Scientist: Our target is a STAS protein, of the sulfate transporter and antisigma-factor antagonist family, from Candidatus Nitrosacidococcus.

Target sequence: MSYKIETTSTKNFKIIGVLTFDTVINAGEEGIDLFEFVNDIRVDLQEVTHIDSAGLVLLISWMRYARLRNKSLQFLNVSEKILALAKVSDLDQIIPFS

Starting nanobody, numbered sequentially: QVQLQESGGGLVQPGGSLRLSCAASGRTFGIRSMSWFRQAPGKEREFVATAAWDTGTTFYADSVQGRFTVSRDNAKNTVYLQMNSLKPEDTAVYYCAIKIRIGPDDYSYYWGQGTQVTVSS

Here is the predicted structure of the unmutated complex.
Amino acid sequence: MSYKIETTSTKNFKIIGVLTFDTVINAGEEGIDLFEFVNDIRVDLQEVTHIDSAGLVLLISWMRYARLRNKSLQFLNVSEKILALAKVSDLDQIIPFS
Amino acid sequence: QVQLQESGGGLVQPGGSLRLSCAASGRTFGIRSMSWFRQAPGKEREFVATAAWDTGTTFYADSVQGRFTVSRDNAKNTVYLQMNSLKPEDTAVYYCAIKIRIGPDDYSYYWGQGTQVTVSS
Repeated sequence: MSYKIETTSTKNFKIIGVLTFDTVINAGEEGIDLFEFVNDIRVDLQEVTHIDSAGLVLLISWMRYARLRNKSLQFLNVSEKILALAKVSDLDQIIPFS
Repeated sequence: QVQLQESGGGLVQPGGSLRLSCAASGRTFGIRSMSWFRQAPGKEREFVATAAWDTGTTFYADSVQGRFTVSRDNAKNTVYLQMNSLKPEDTAVYYCAIKIRIGPDDYSYYWGQGTQVTVSS
């Protein structure tokens, strides 16, 4: 359906809604645009309501972006649903959940 | 190929307000974001604020959070910076910058000429 990225007063980016095949291209590109001027990126996943394997690939792409730019990136408030999806997708060892 | 025109700078007293505008013309399809930077004499250019073009999501430097508001008008290819509660340390040349997608993972950045903002009593 749709997603939204809300920013807070610091380095926190809250992802709200859907991270699936239909949204990840737009969400991914917007994230990169917003992260450009931040060195310590915090991505809050508390309000992600739907995620699929494309959503996990998006999270990995943000980690890669941060690494290539010498930025730090943390995922916050990772749900059991996201952790379970990462495990069945063999990505739980790649994504640095907090 | 893209021209940026800033306006709205000037002299203002501490605590005052100014509104900057930046209009883009020329090859303007593919805009990803429009941003404001500033440079005070003897200092490096620093990030002030950005607006994501498609969604309008905004992000601010800590030094201006709560005092400055960025907005955009997509129909006019224009971004605005409303500056409230201005302080002498906000004195700088303010630059508009635009990020445009020119290919798959390829982007160009364009900068305006800048507009002077001076905050002094």

Where is the site?

Colleague: It spans an acidic helical face (Glu29, Glu30, Asp33, Glu36), hydrophobic Leu34 and Phe37, and neighboring strand and loop residues, including Thr7, Phe13 and Val38. All structures and binding outcomes here come from computation, with nothing measured.

Scientist: In CDR3, Lys99 forms salt bridges with target Asp33 and Glu36, and Tyr107 hydrogen-bonds to Glu29. Does Lys99Arg + Tyr107Trp affect binding at all?

Colleague: Yes, it greatly weakens predicted binding, leaving no reliable pose. Arginine keeps the charge, so bulk or the lost hydroxyl may matter.

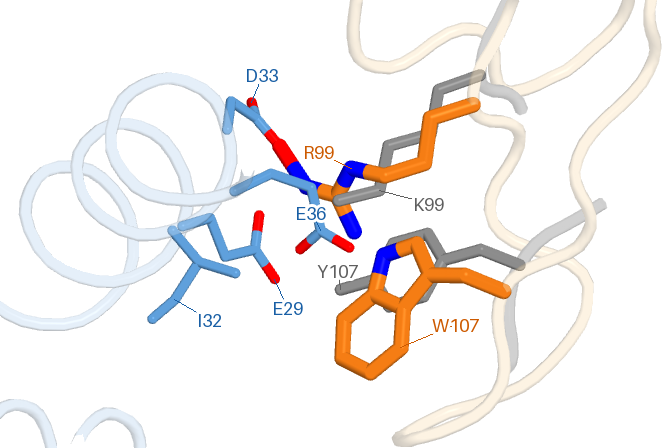
Lys99Arg + Tyr107Trp near target Glu29, Asp33 and Glu36, with old side chains gray, new ones orange and target residues blue. Throughout, dashed lines are the polar contacts of just the one model drawn; the text counts only contacts that most of the models share.

Scientist: Arg32 in CDR1 pairs with target Glu29 and Asp33, Ala52 in CDR2 rests against Glu30, and Asp106 makes no lasting contact. Describe the affinity change with Arg32Gln + Ala52Met + Asp106Thr.

Colleague: Predicted affinity falls steeply. Without a trustworthy complex, I can't single out any replacement.

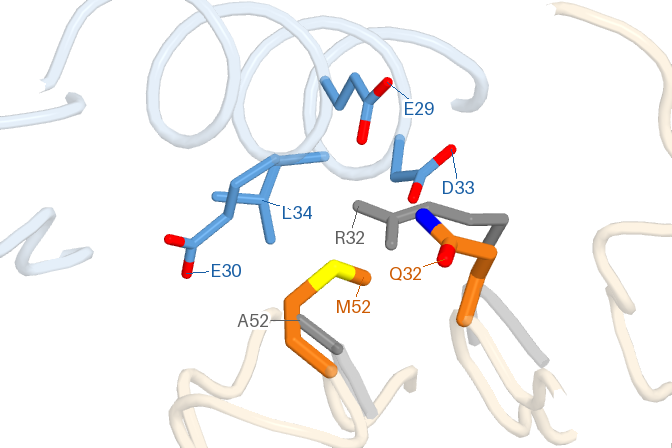
Arg32Gln + Ala52Met beside target Glu29, Glu30, Asp33 and Leu34.

Scientist: Near Ala52, Thr57 hydrogen-bonds to target Glu30 and the Ile5 backbone, and touches Leu34. True or false: with Ala52His + Thr57Tyr, the design binds less well than the baseline.

Colleague: True, far less well in the prediction, with no dependable pose. Two rings may crowd a space that small residues occupied.

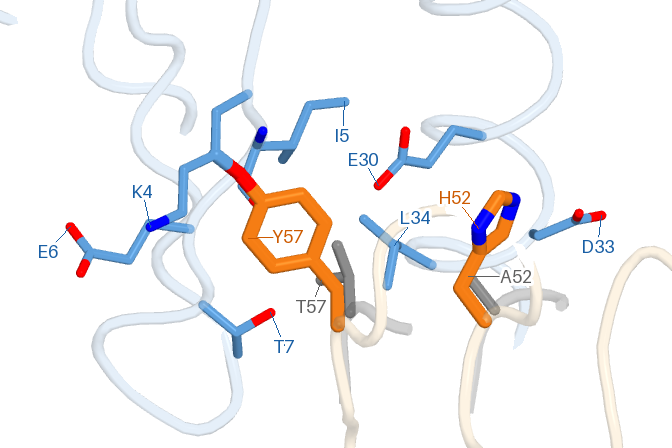
Ala52His + Thr57Tyr near target Ile5, Glu30 and Leu34.

Scientist: What consequence does Arg32Asn + Lys99Ser have, given that both old residues pair with target Asp33?

Colleague: Predicted binding becomes much weaker, and placement is uncertain. Removing two positive charges from opposite an acidic helix is a plausible cause.

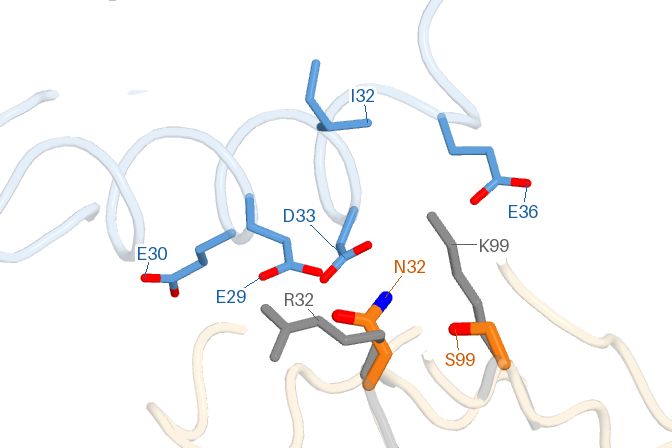
Arg32Asn + Lys99Ser overlaid on the baseline pose, near target Glu29, Asp33 and Glu36.

Scientist: Does Arg32Asp + Ala52Arg do anything? It changes the residue pairing with target Glu29 and Asp33, and the one against Glu30.

Colleague: Yes, it weakens predicted binding. Arg52 lies along target Glu30, Asp33 and Leu34, forming a salt bridge with Asp33, to which binder Ser33 now hydrogen-bonds. But Asp32 only grazes Asp33, and Tyr107 loses its bond to Glu29. Repulsion from the new acid may outweigh the gains.

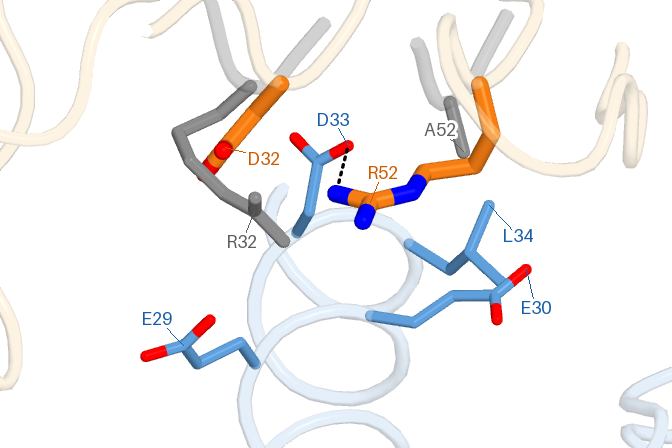
Arg32Asp + Ala52Arg beside target Glu29, Glu30, Asp33 and Leu34.

Scientist: Binder Ser33 has no stable contact in the baseline, while Arg32 has its salt bridges. How does affinity change with Arg32Gln + Ser33Tyr?

Colleague: Predicted affinity rises, making this the new baseline. Gln32 only brushes target Glu29 and Asp33, but Tyr33 packs against Asp33, Glu36 and Phe37 and hydrogen-bonds to Glu36. Binder Thr50 and Phe59 also reach target Phe37. The added packing probably more than repays the lost salt bridges.

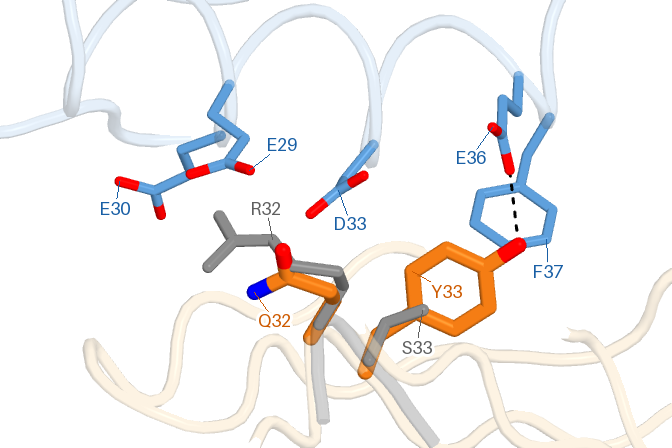
Arg32Gln + Ser33Tyr beside target Glu29, Asp33, Glu36 and Phe37.

Scientist: Lys99 pairs with target Asp33 and Glu36, Tyr107 bonds to Glu29, and Tyr109 to Glu36. True or false: Lys99Glu + Tyr107His + Tyr109Phe binds less well.

Colleague: True, predicted binding is far poorer, with no convincing pose. Glutamate would face like charges, and phenylalanine lacks tyrosine's hydroxyl.

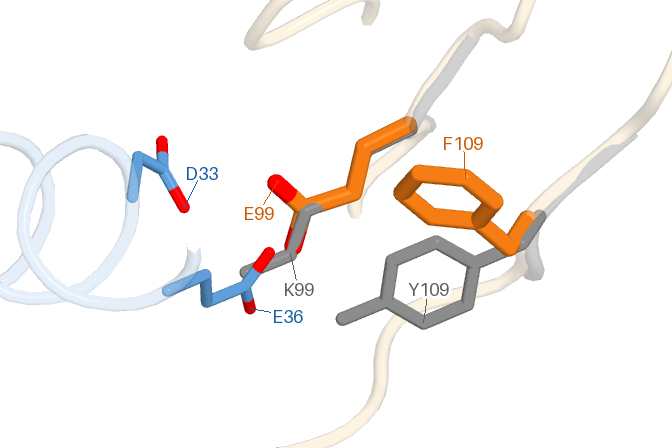
Lys99Glu + Tyr109Phe overlaid on the baseline pose, near target Asp33 and Glu36.

Scientist: Thr55 hydrogen-bonds to target Glu30, while Arg101 and Tyr107 engage Glu29. What follows from Thr55Val + Arg101Leu + Tyr107Thr?

Colleague: Modelled binding becomes much weaker, and the pose is unresolved. Valine and leucine offer carboxylates neither hydrogen bonds nor charge, which may explain it.

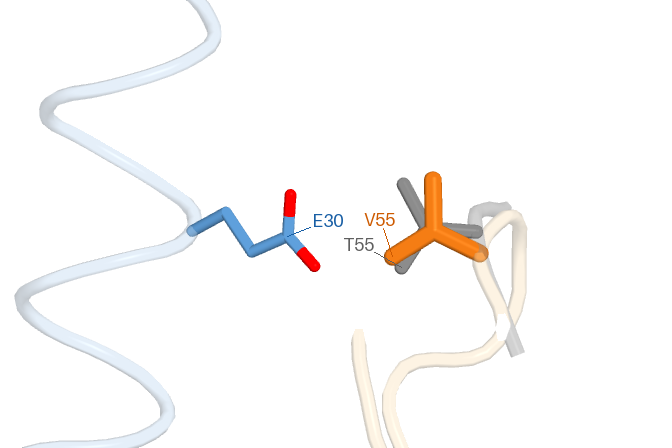
Thr55Val overlaid on the baseline pose, beside target Glu30.

Scientist: Tyr33 covers target Asp33, Glu36 and Phe37, while Ser108 has no steady partner. Does Tyr33Leu + Ser108Ala matter?

Colleague: Yes, it weakens predicted binding. Leu33 still meets Asp33 and Phe37, and binder Ala52 settles against Glu30, while Ala108 makes no lasting contact. Losing tyrosine's packing and hydrogen bond with Glu36 is the likely cost.

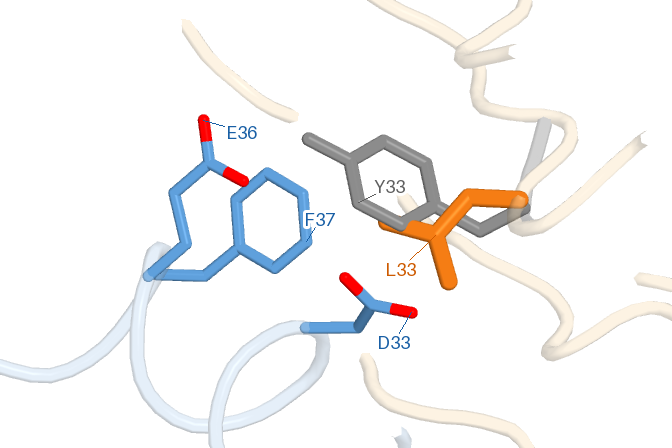
Tyr33Leu beside target Asp33, Glu36 and Phe37.

Scientist: In the baseline, Ala52 just skims target Glu30, and neither Ile102 nor Ser108 holds a contact. Describe the effect of Ala52Met + Ile102Val + Ser108Ala.

Colleague: Predicted affinity rises, and all three replacements join the baseline. Met52 stretches across target Glu30, Asp33 and Leu34, while Val102 and Ala108 remain unengaged, so its flexible, nonpolar chain probably helps. Gln32 and Met52 fared poorly earlier, with Thr106 and without Tyr33, so context seems important.

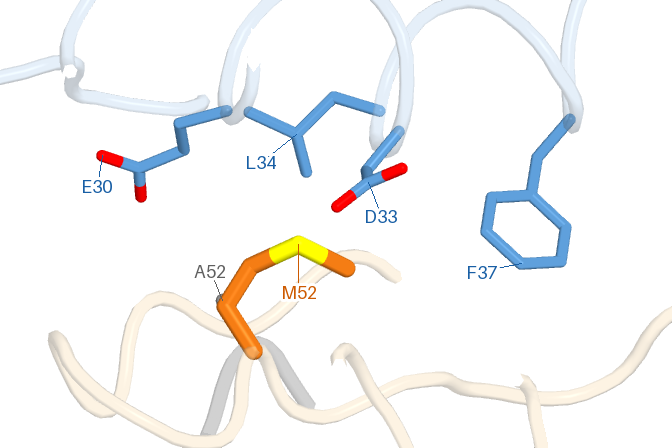
Ala52Met beside target Glu30, Asp33, Leu34 and Phe37.

Scientist: Tyr33 and Tyr109 hydrogen-bond to target Glu36, and Thr55 to Glu30. True or false: Tyr33Glu + Thr55Gln + Tyr109Lys lowers affinity.

Colleague: True, computed affinity drops sharply, and no credible complex emerges. Glu33 would trade ring packing for a negative charge among acids, though all three may contribute.

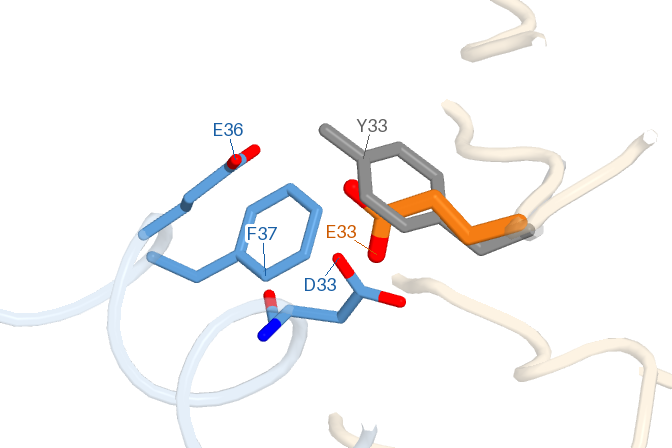
Tyr33Glu overlaid on the baseline pose, near target Asp33, Glu36 and Phe37.

Scientist: Ser35 and Thr50 touch target Phe37, while Thr57 bonds to Glu30 and contacts Leu34. What does Ser35Met + Thr50Tyr + Thr57Lys do?

Colleague: Predicted binding becomes far weaker, without a reliable pose. Three larger side chains may overfill the space around target Leu34 and Phe37.

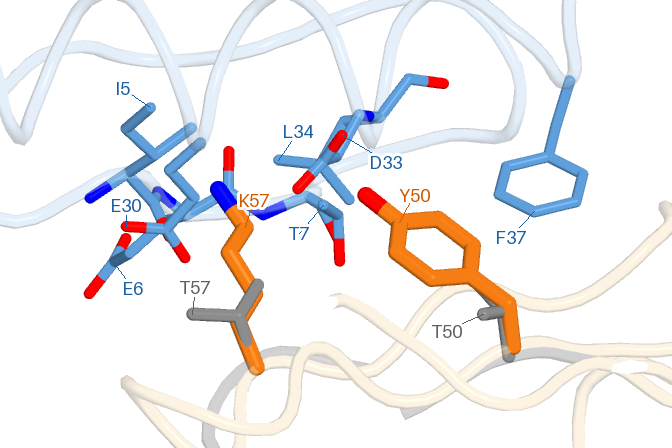
Thr50Tyr + Thr57Lys overlaid on the baseline pose, near target Glu30, Leu34 and Phe37.

Scientist: Phe59 nestles among target Thr7, Thr10, Phe13, Phe37 and Val38. Tyr33 bonds to Glu36, and Arg101 pairs with Glu29. Does Tyr33Phe + Phe59Trp + Arg101Pro change anything?

Colleague: Yes, it severely weakens predicted binding and leaves the pose in doubt. A lost hydroxyl, a larger ring and a lost salt bridge are all candidates.

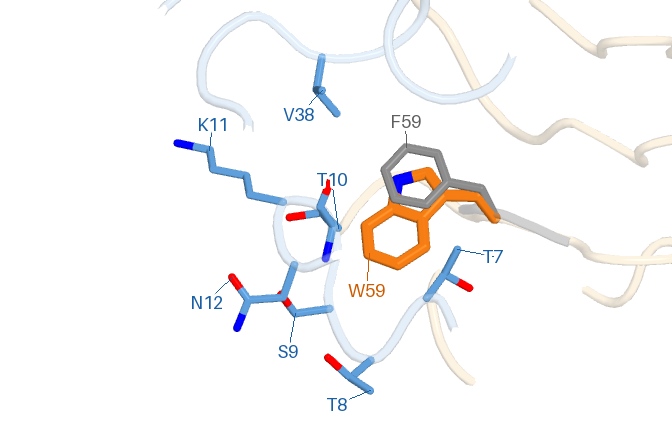
Phe59Trp overlaid on the baseline pose, near target Thr7, Thr10 and Val38.

Scientist: Tyr33 and Ser35 both contact target Phe37. How does affinity respond to Tyr33Gln + Ser35Tyr?

Colleague: Predicted affinity falls a long way, with no trustworthy placement. A ring at binder position 35 apparently can't substitute for one at 33, and may crowd target Phe37.

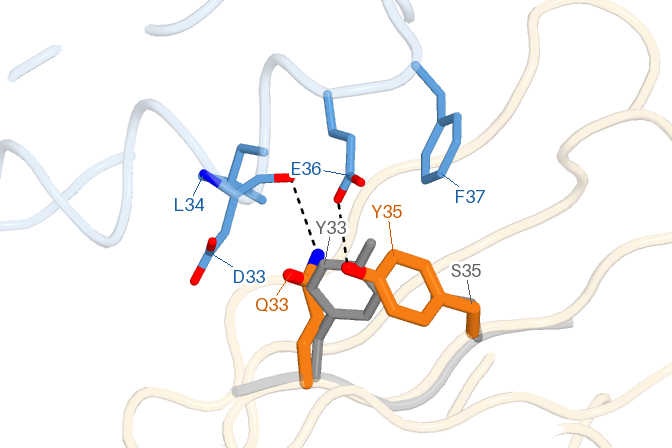
Tyr33Gln + Ser35Tyr near target Asp33, Glu36 and Phe37.

Scientist: Tyr33 and Met52 together cover the target helix from Glu30 to Phe37. True or false: Tyr33Ser + Met52Ala binds less well.

Colleague: True, much less well in the model, and the pose is uncertain. Both revert to their small starting residues while Gln32 stays, suggesting that giving up Arg32 is affordable only with added packing.

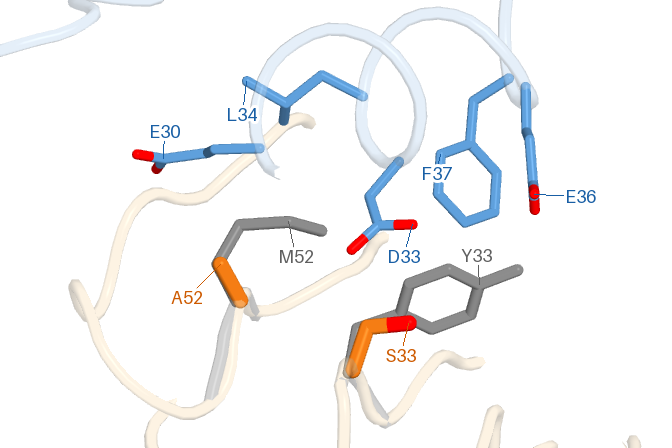
Tyr33Ser + Met52Ala overlaid on the baseline pose, near target Glu30, Asp33, Leu34 and Phe37.

Scientist: Gln32 now hydrogen-bonds to target Asp33, which Tyr33 and Lys99 also contact. What results from Gln32Tyr + Tyr33Ser + Lys99Arg?

Colleague: Predicted binding becomes much weaker, with no dependable complex. Moving the tyrosine may uncover target Phe37. Arg99 has also fared poorly in both its designs, though never alone.

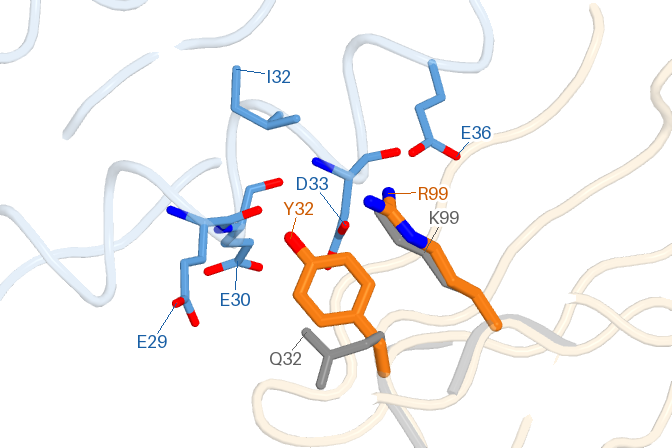
Gln32Tyr + Lys99Arg overlaid on the baseline pose, near target Glu29, Asp33 and Glu36.

Scientist: Thr55 bonds to target Glu30, Phe59 sits against Phe13 and Val38, and Lys99 bridges Asp33 and Glu36. Does Thr55Ile + Phe59Arg + Lys99Asn have an effect?

Colleague: Yes, it greatly weakens predicted binding, and placement is unreliable. It removes polar partners from the acids and puts charge into a largely hydrophobic patch, and either could hurt.

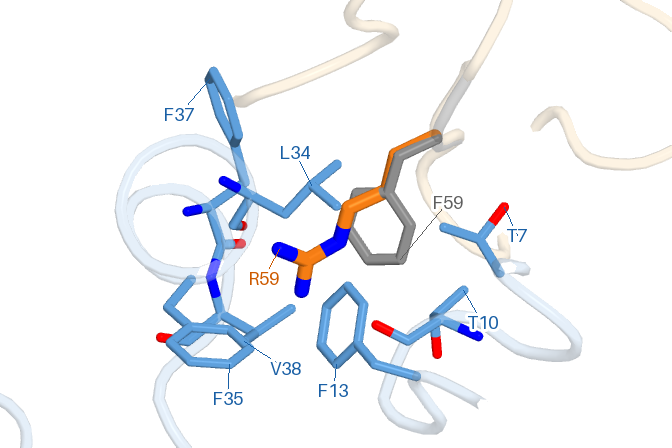
Phe59Arg overlaid on the baseline pose, near target Thr7, Phe13, Phe37 and Val38.

Scientist: Thr50 touches target Phe37, and Thr58's backbone hydrogen-bonds to Thr7. Describe the change with Thr50Val + Thr58Pro.

Colleague: Predicted affinity falls. Val50 and Pro58 keep those contacts, but binder Ser35 loses touch with target Phe37. CDR2 may shift subtly, though the contacts don't fully explain the drop.

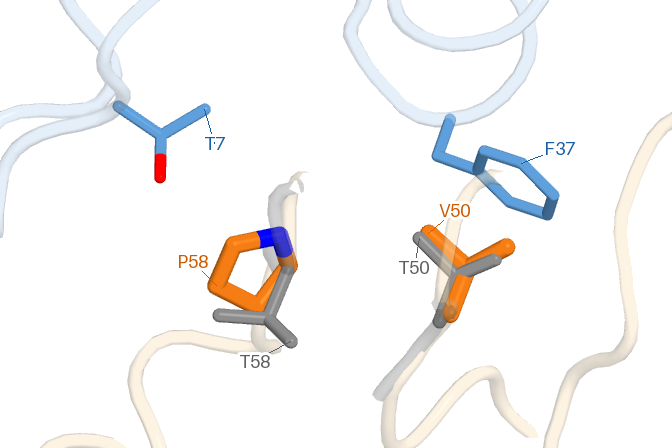
Thr50Val + Thr58Pro beside target Thr7 and Phe37.

Scientist: Which design is best overall?

Colleague: The one carrying Arg32Gln + Ser33Tyr + Ala52Met + Ile102Val + Ser108Ala. It is predicted to bind far better than the start, with a confidently modelled interface.

Its sequence: QVQLQESGGGLVQPGGSLRLSCAASGRTFGIQYMSWFRQAPGKEREFVATAMWDTGTTFYADSVQGRFTVSRDNAKNTVYLQMNSLKPEDTAVYYCAIKIRVGPDDYAYYWGQGTQVTVSS

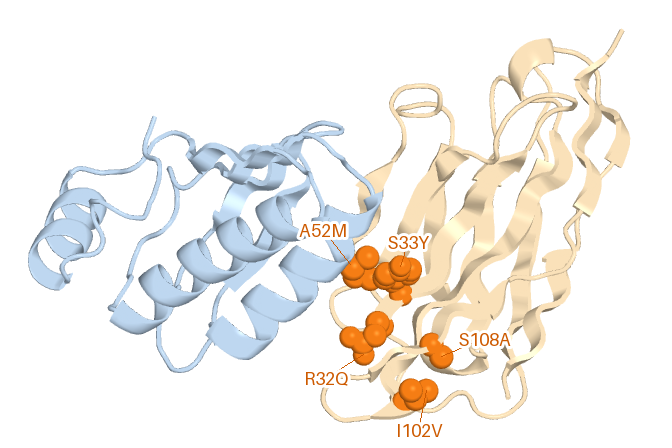
The whole final complex, with the target pale blue, the binder pale orange and side chains that differ from the start as orange spheres.

Scientist: So what does this target want from a binder?

Colleague: The predictions favor packing across the helix, with polar partners for its acids. Binder position 33 suits tyrosine, whose ring meets target Phe37 and whose hydroxyl can reach Glu36. Alongside it, position 52 suits methionine, reaching target Leu34. Binder Phe59 covers the patch around target Phe13 and Val38, while framework Phe37 and Phe47 help enclose the target's own Phe37.

On the binder, they also favor keeping the positive Lys99 and Arg101, the hydrogen-bonding Gln32, Thr55, Thr57 and Tyr109, and small residues at 35 and 50. Because replacements came in groups, these individual preferences are inferences. The predictions argue against acids facing the helix, stripping away its polar partners, and adding bulk at binder positions 35, 50 and 57.